Researcher: The target is dTDP-4-dehydrorhamnose 3,5-epimerase, or possibly one domain of it: MRFHEDDRAQRFCDIFPEAGGQTMVSRIRTPGHVVAWHRHKIQHDYWCCLQGSFKVGLAKENGDFEFVYLSDKQPRTIHIPPGIYHGYMALEPNSILLYYMDQAYDPSDEYRAEVGYFGDDWGIPNK

The starting design is a 73-residue minibinder: DEQMRRLREADREVRAALDEDTLEGFMRAAHLIMMSTITGDLSDPRVQAIIARQIAAFIPAFDRLVERARRQQ

Predicted starting complex, target first:
Amino acid sequence: MRFHEDDRAQRFCDIFPEAGGQTMVSRIRTPGHVVAWHRHKIQHDYWCCLQGSFKVGLAKENGDFEFVYLSDKQPRTIHIPPGIYHGYMALEPNSILLYYMDQAYDPSDEYRAEVGYFGDDWGIPNK
Amino acid sequence: DEQMRRLREADREVRAALDEDTLEGFMRAAHLIMMSTITGDLSDPRVQAIIARQIAAFIPAFDRLVERARRQQ
Repeated sequence: MRFHEDDRAQRFCDIFPEAGGQTMVSRIRTPGHVVAWHRHKIQHDYWCCLQGSFKVGLAKENGDFEFVYLSDKQPRTIHIPPGIYHGYMALEPNSILLYYMDQAYDPSDEYRAEVGYFGDDWGIPNK
Repeated sequence: DEQMRRLREADREVRAALDEDTLEGFMRAAHLIMMSTITGDLSDPRVQAIIARQIAAFIPAFDRLVERARRQQ
């Protein structure tokens, strides 16, 4: 288990050996910073907003993408299957995102693309 | 109904995990809260109320753990 903090976020991580995965929770202090794009071949990701709100990007490898929104007004979990590029941007200060990943951390199962790669416009400067 | 019984049992487990006042209990509670949003009928106001209460208890625990982690650095 570990704690990480920087100017933008506070994060706790834990590994669930019984479930074979990781749970993370992050509080994002500053809205508008885009964290994207990530993709896995094996790992399933599950995301839930516990406080505030997030813009979530989901993109297929063929370039089709969409934005969906998570909010503390209607808490729900989205399932991000393998093959789907994903990213997020907090829309309110101190938004909290809860993540479950069904695999232990494996950097070889992480594939990336730069913000904007899909023609995606998040509506706020990324810098 | 059976979905409500499972949700109330999960709610009791969330409370117990948060009452441990440990990082391990906090993270277990986080996972249980996520499972409640996945398995619960979110159109049911009773389900919404339980999840809202779980989250309301979770937030102060987050704050306490952040303060504890800062003192240990």

How does it sit?

Modeller: Its second and third helices lie across the target's strands. On helix 2, Met27 reaches target Phe12 through Asp14, while Met34 nestles against target Tyr46, Leu98 and Tyr100. On helix 3, Phe58 and Phe62 cover target Val25, and Asp63 and Arg70 form salt bridges with target Arg27 and Glu5. All structures and binding outcomes here are computed, and none has been measured.

Researcher: The first trial changes binder Ile59 to Glu. Does it outperform the starting design?

Modeller: No, it is predicted to underperform. Ile59 on helix 3 rests against target Gln51. Glu keeps that contact and adds a hydrogen bond, but binder Phe26 loses target Phe12. The new bond may not repay the cost of partly burying a charge.

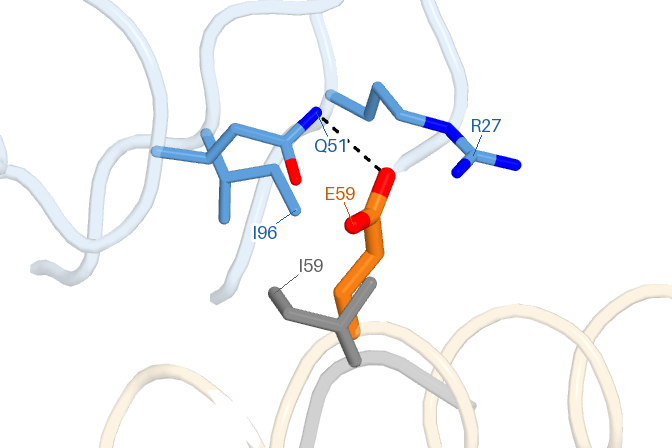
Ile59 to Glu near target Arg27, Gln51 and Ile96, with the old side chain gray, the new one orange and target residues blue. The close-ups each come from a single predicted structure, whose polar contacts are dashed; only those that persist from model to model count as bonds in the text.

Researcher: Claim: Arg28 to Tyr makes a better binder than the current lead, still the starting design. Agree or disagree?

Modeller: Disagree; predicted binding is about equal. Arg28 on helix 2 only grazes target Phe16, and Tyr finds no lasting partner, so there seems little at stake here.

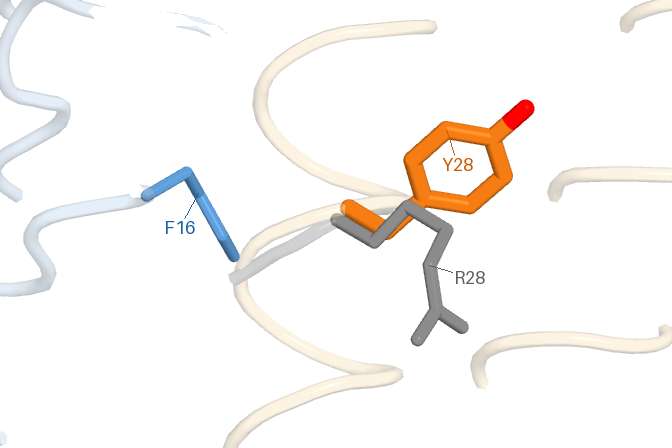
Arg28 to Tyr, shown with target Phe16.

Researcher: What is the predicted consequence of Ile59 to Phe?

Modeller: Decline. The ring keeps target Gln51 and also reaches Ile96, so lost contact at this position isn't the explanation. With both Glu and Phe faring worse, the site may prefer Ile's compact, branched shape.

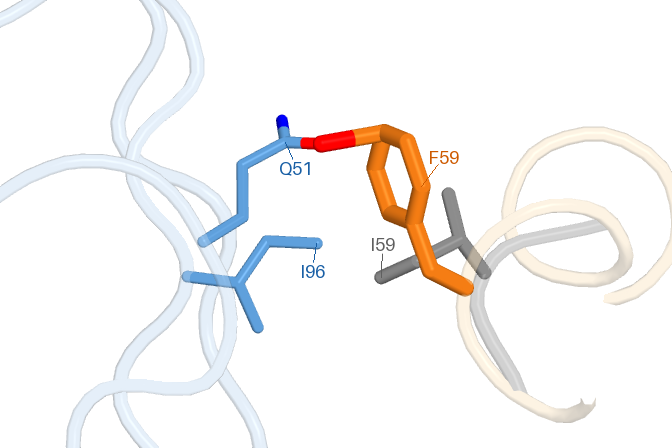
Ile59 to Phe, beside target Gln51 and Ile96.

Researcher: What affinity change is expected for Val66 to Asn?

Modeller: None to speak of. Val66 on helix 3 touches target Phe3, Gln10 and Phe12. Asn lets go of Phe3 but keeps the others, suggesting that a small polar side chain also fits.

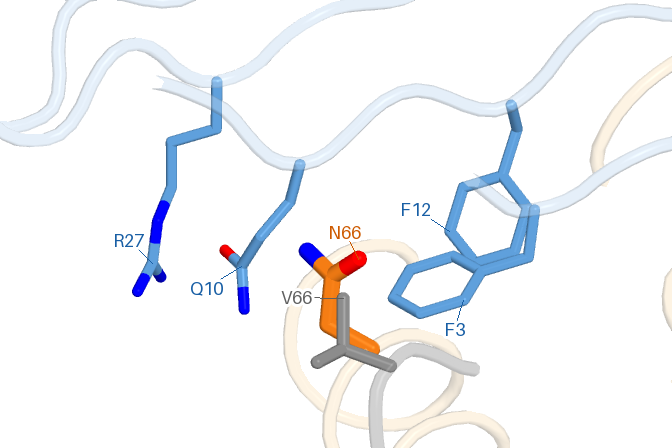
Val66 to Asn, among target Phe3, Gln10, Phe12 and Arg27.

Researcher: Do Glu24 to Leu, Ala30 to Ser and Phe62 to Arg together weaken the interaction?

Modeller: Yes, the prediction is far weaker, with no reliable bound arrangement. In the current lead, Glu24 has no steady partner, Ala30 touches target Leu98, and Phe62 lies against target Phe12, Val25 and Arg27. Replacing that ring with a positive charge beside Arg27 is a plausible cause, though the three substitutions aren't separated.

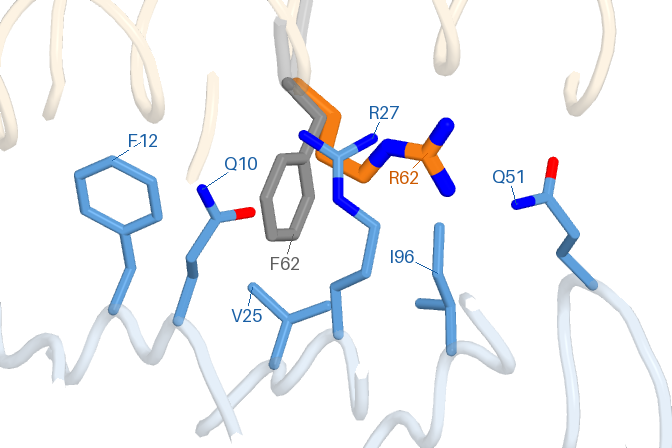
Phe62 to Arg, overlaid on the earlier design's pose near target Phe12, Val25 and Arg27.

Researcher: Do you think Ala30 to Val, Met34 to Thr and Gln73 to Met push affinity up or down?

Modeller: Down, as modelled. Position 30 trades target Leu98 for Val25, and Met73 at the binder's tip settles against target Phe3. Thr34 keeps target Leu98 and Tyr100 and gains Thr23, but loses Tyr46, Trp47, Thr77 and Tyr99. The shorter side chain may underfill this patch, although any of the three could contribute.

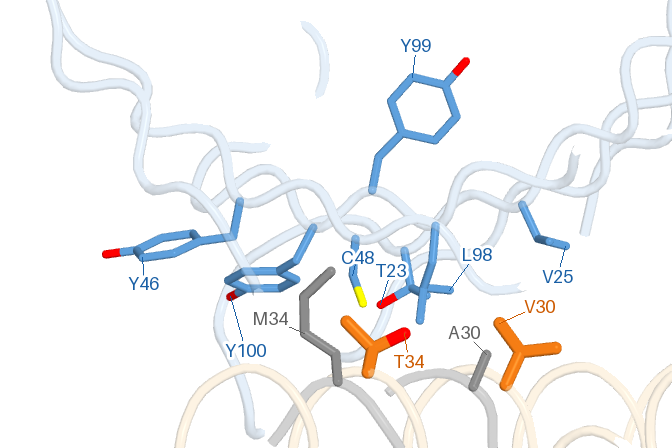
Met34 to Thr and Ala30 to Val, with target Val25, Tyr46, Leu98 and Tyr100.

Researcher: Does Ile38 to Val outperform the current lead?

Modeller: No, they are predicted to perform alike. Both side chains meet target Thr77 from helix 2, so Ile's extra carbon appears dispensable.

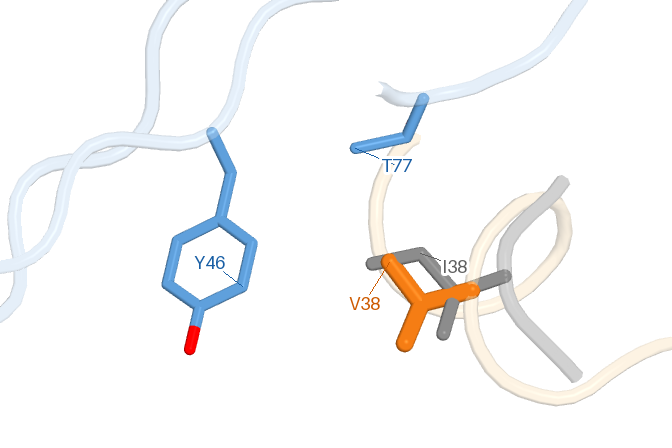
Ile38 to Val, near target Tyr46 and Thr77.

Researcher: Claim: Met34 to Trp binds better. Agree or disagree?

Modeller: Disagree; it's about equal in the predictions. Trp gives up target Trp47, Thr77 and Tyr99 but holds Tyr46, Leu98 and Tyr100. Its broad ring probably covers this hydrophobic patch about as well as flexible Met.

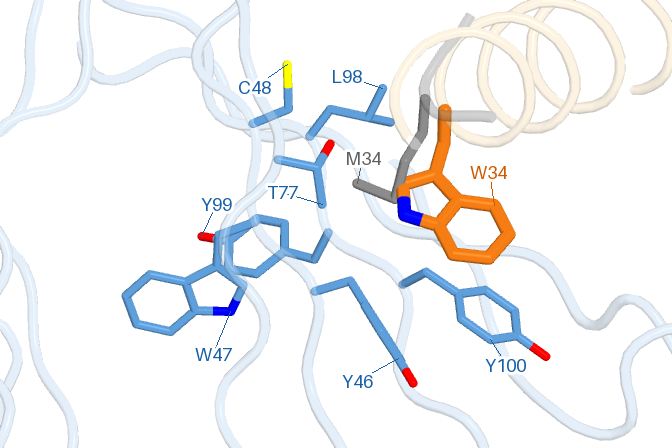
Met34 to Trp, with target Tyr46, Leu98, Tyr100 and their neighbours.

Researcher: Give me a verdict on Met27 to Lys, Leu42 to Ala and Ala69 to Ser together.

Modeller: Decline, by prediction. Lys27 keeps none of Met's contacts with target Phe12 through Asp14 and Thr23 through Val25. Ala42, in the binder's loop, loses target Arg76, and Ser69 loses target Phe3. Losing Met27's broad packing looks costly, but the blame can't be divided.

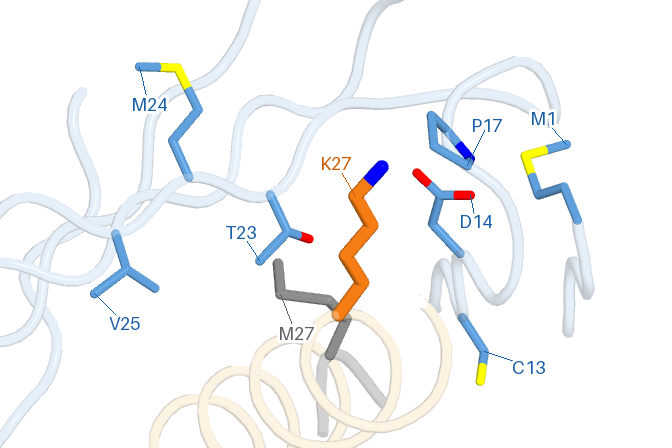
Met27 to Lys, near target Cys13, Asp14, Thr23 and Val25.

Researcher: What affinity change is expected for Ala69 to Gln?

Modeller: An increase, and this becomes the current lead. Near the end of helix 3, both Ala and Gln touch target Phe3. The longer side chain might cover the ring better, but no new partner explains the gain.

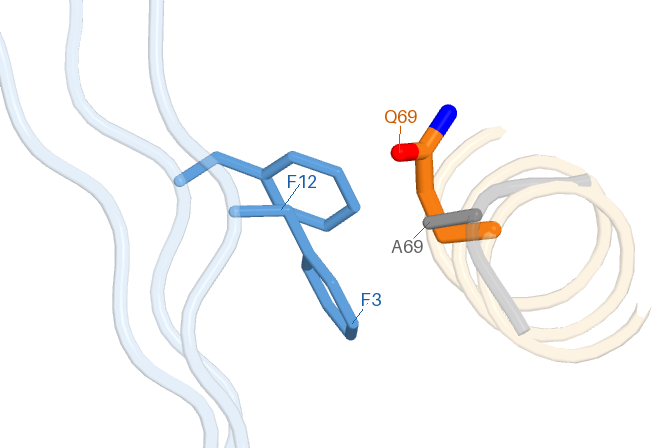
Ala69 to Gln, beside target Phe3 and Phe12.

Researcher: Does Ala52 to Arg weaken the interaction?

Modeller: No, the modelled interaction is essentially unaffected. Ala52 on helix 3 has no steady partner, whereas Arg reaches target Pro75 and hydrogen-bonds to the backbone of target Lys73. Ordering a long, flexible side chain may cost what those contacts earn.

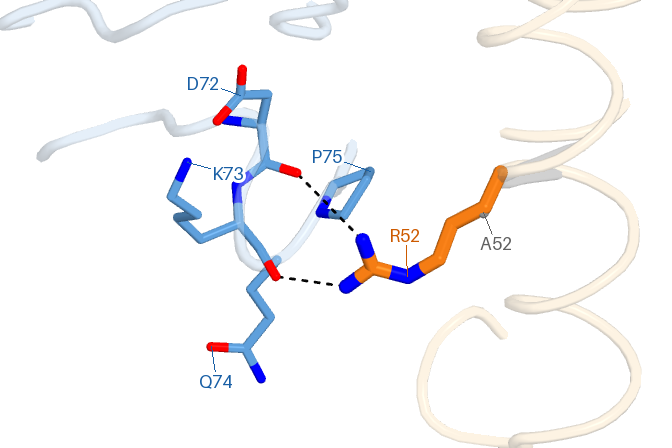
Ala52 to Arg, by the target stretch from Asp72 to Pro75.

Researcher: What is your view of Leu23 to Gly, Thr37 to Phe and Leu65 to Gln: affinity up or down?

Modeller: Up, in the prediction, so all three join Gln69 in the current lead. Gly23 gives up most of Leu's contact with target Met1 and Phe12, while Gln65 stays against Phe12. On helix 2, Phe37 spreads over target Cys48, Leu50 and Pro75, with a backbone hydrogen bond to Thr77, which Thr37 also bonded to. Binder Met34 gains target Cys48 too. Filling that hydrophobic patch is an attractive explanation, but no variant isolates it.

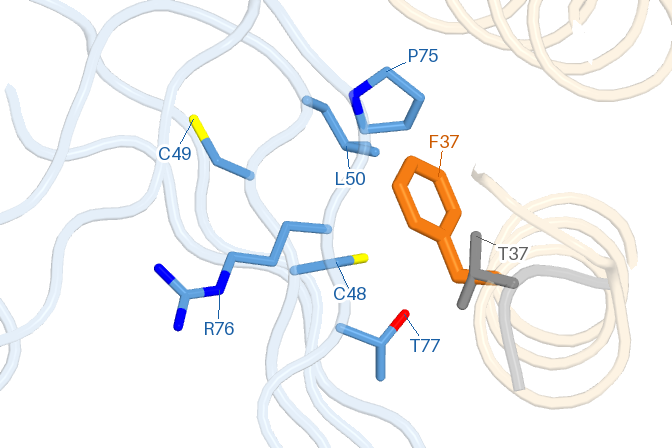
Thr37 to Phe, with target Cys48, Leu50, Pro75 and Thr77.

Researcher: Does the reversal, Gln69 to Ala, outperform the current lead?

Modeller: No, their predicted binding is alike. Gln69 now touches target Met1, Phe3 and Phe12, and Ala keeps only Phe3. Gln stays, but its earlier advantage isn't evident in this background.

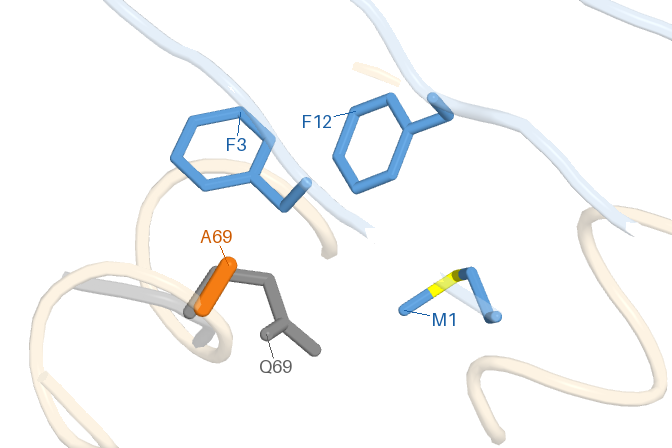
Gln69 to Ala, near target Met1, Phe3 and Phe12.

Researcher: Claim: Phe62 to Trp, Asp63 to Asn and Val66 to Leu make a better binder. Agree or disagree?

Modeller: Disagree; it is predicted to bind far worse, without a dependable pose. Phe62 and Val66 both lie against target Gln10 and Phe12, where larger replacements could crowd each other. Asn also removes the charge that pairs with target Arg27. Either effect could matter.

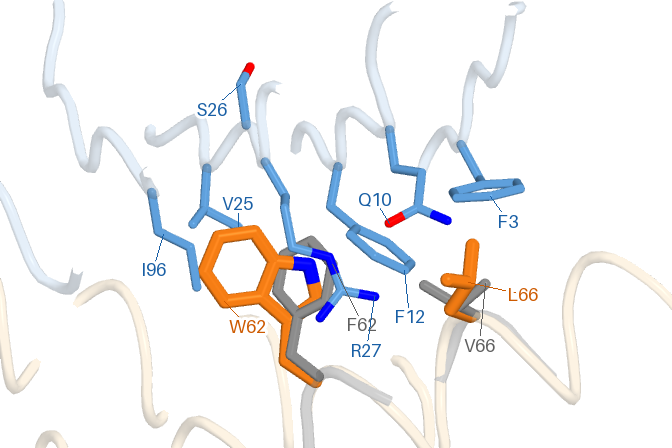
Phe62 to Trp and Val66 to Leu, overlaid on the earlier design's pose near target Phe3, Gln10, Phe12 and Arg27.

Researcher: A verdict on Asp63 to Arg on its own?

Modeller: Decline, and a large predicted one, with no convincing bound structure. The salt bridge to target Arg27 gives way to a pair of positive charges that would be expected to repel. Both variants lacking Asp63 fare very poorly, which suggests its negative charge matters.

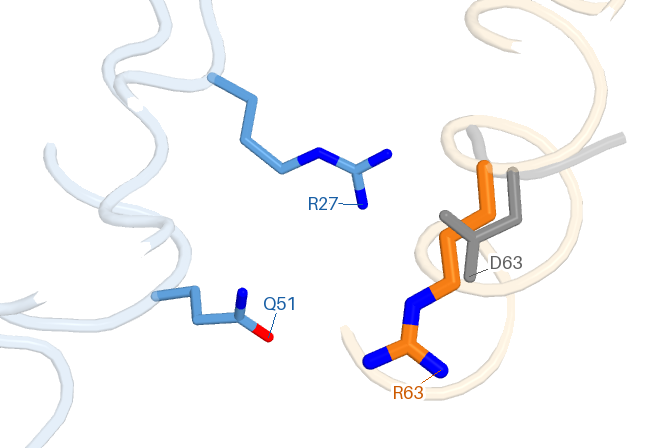
Asp63 to Arg, overlaid on the earlier design's pose beside target Arg27 and Gln51.

Researcher: What affinity change is expected for Gln69 to Met?

Modeller: None to speak of. Met touches target Met1, Phe3 and Phe12 just as Gln does, so the amide seems unnecessary.

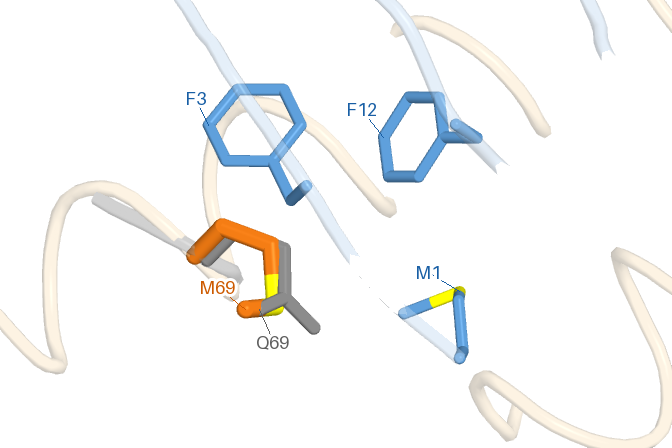
Gln69 to Met, with target Met1, Phe3 and Phe12.

Researcher: Does Arg70 to Lys weaken the interaction?

Modeller: No, it is essentially unchanged in the model. At the end of helix 3, Lys preserves both the salt bridge to target Glu5 and the like-charge approach to target Arg29. Either positive side chain appears to serve.

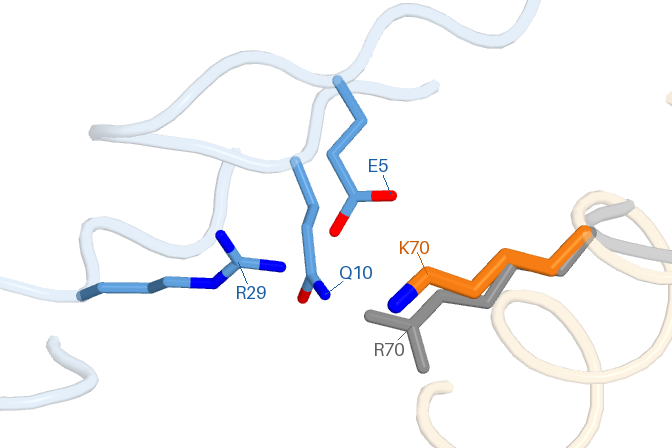
Arg70 to Lys, near target Glu5, Gln10 and Arg29.

Researcher: Would you say Gln69 to Glu moves affinity up or down?

Modeller: Neither direction, it seems from the prediction. Glu loses target Met1 but keeps Phe3 and Phe12. This position probably lies near enough to solvent to tolerate a charge.

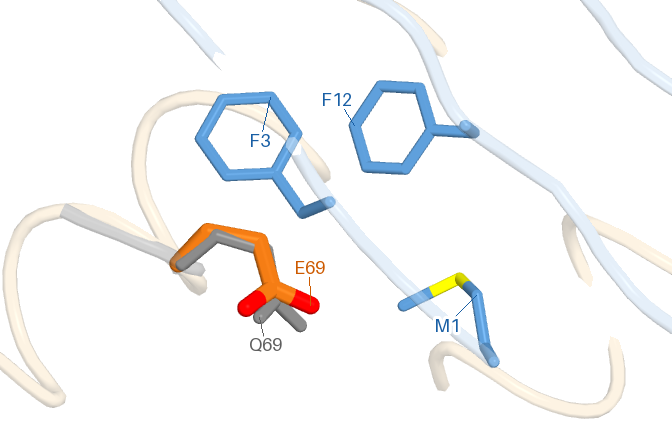
Gln69 to Glu, beside target Met1, Phe3 and Phe12.

Researcher: Does Phe37 to Tyr outperform the current lead?

Modeller: No, they are predicted to perform alike. Tyr retains the packing on target Cys48, Leu50 and Pro75 and the backbone hydrogen bond to Thr77. Its hydroxyl seems to be accommodated without benefit.

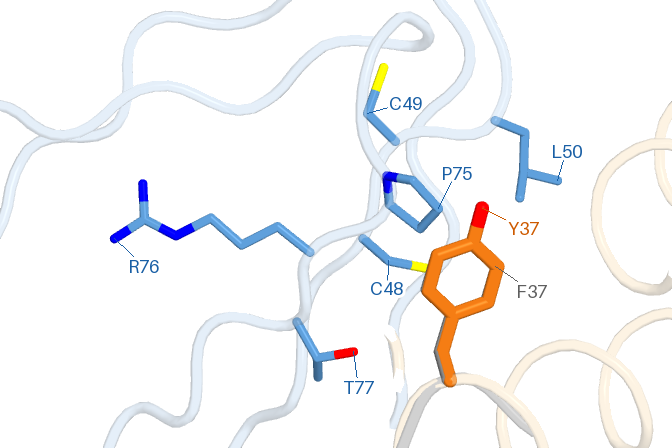
Phe37 to Tyr, with target Cys48, Leu50, Pro75 and Thr77.

Researcher: Which design comes out best overall?

Modeller: The one carrying Leu23 to Gly, Thr37 to Phe, Leu65 to Gln and Ala69 to Gln. It is predicted to bind better than the start, with a confidently modelled interface.

Its sequence is: DEQMRRLREADREVRAALDEDTGEGFMRAAHLIMMSFITGDLSDPRVQAIIARQIAAFIPAFDRQVERQRRQQ

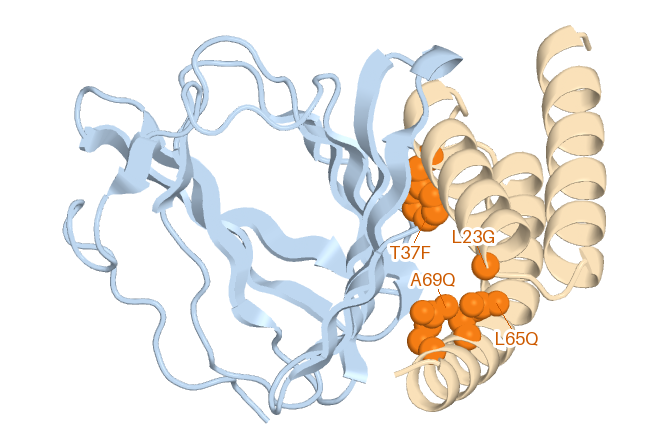
The final complex, with the target pale blue, the binder pale orange and side chains that differ from the start as orange spheres.

Researcher: So what does this target want from a binder?

Modeller: The predictions favor hydrophobic coverage of its strands, with matched charges alongside. On helix 2, that means Met27 by target Phe12, Met or Trp at 34 against target Tyr46, Leu98 and Tyr100, and Phe or Tyr at 37 over target Cys48, Leu50 and Pro75. On helix 3, they favor Ile59 by target Gln51, Phe62 over target Phe12 and Val25, and Asp63 opposite target Arg27. The case for Met27, Phe62 and a ring at 37 rests on combined substitutions, so it is less certain.

Arg and Lys both suit binder position 70, facing target Glu5, and positions 28, 38, 52 and 69 allow some freedom. The predictions argue against Glu or Phe at 59 and strongly against a positive charge at 63. More tentatively, avoid Lys at 27, a short polar residue at 34, and added bulk or charge at 62.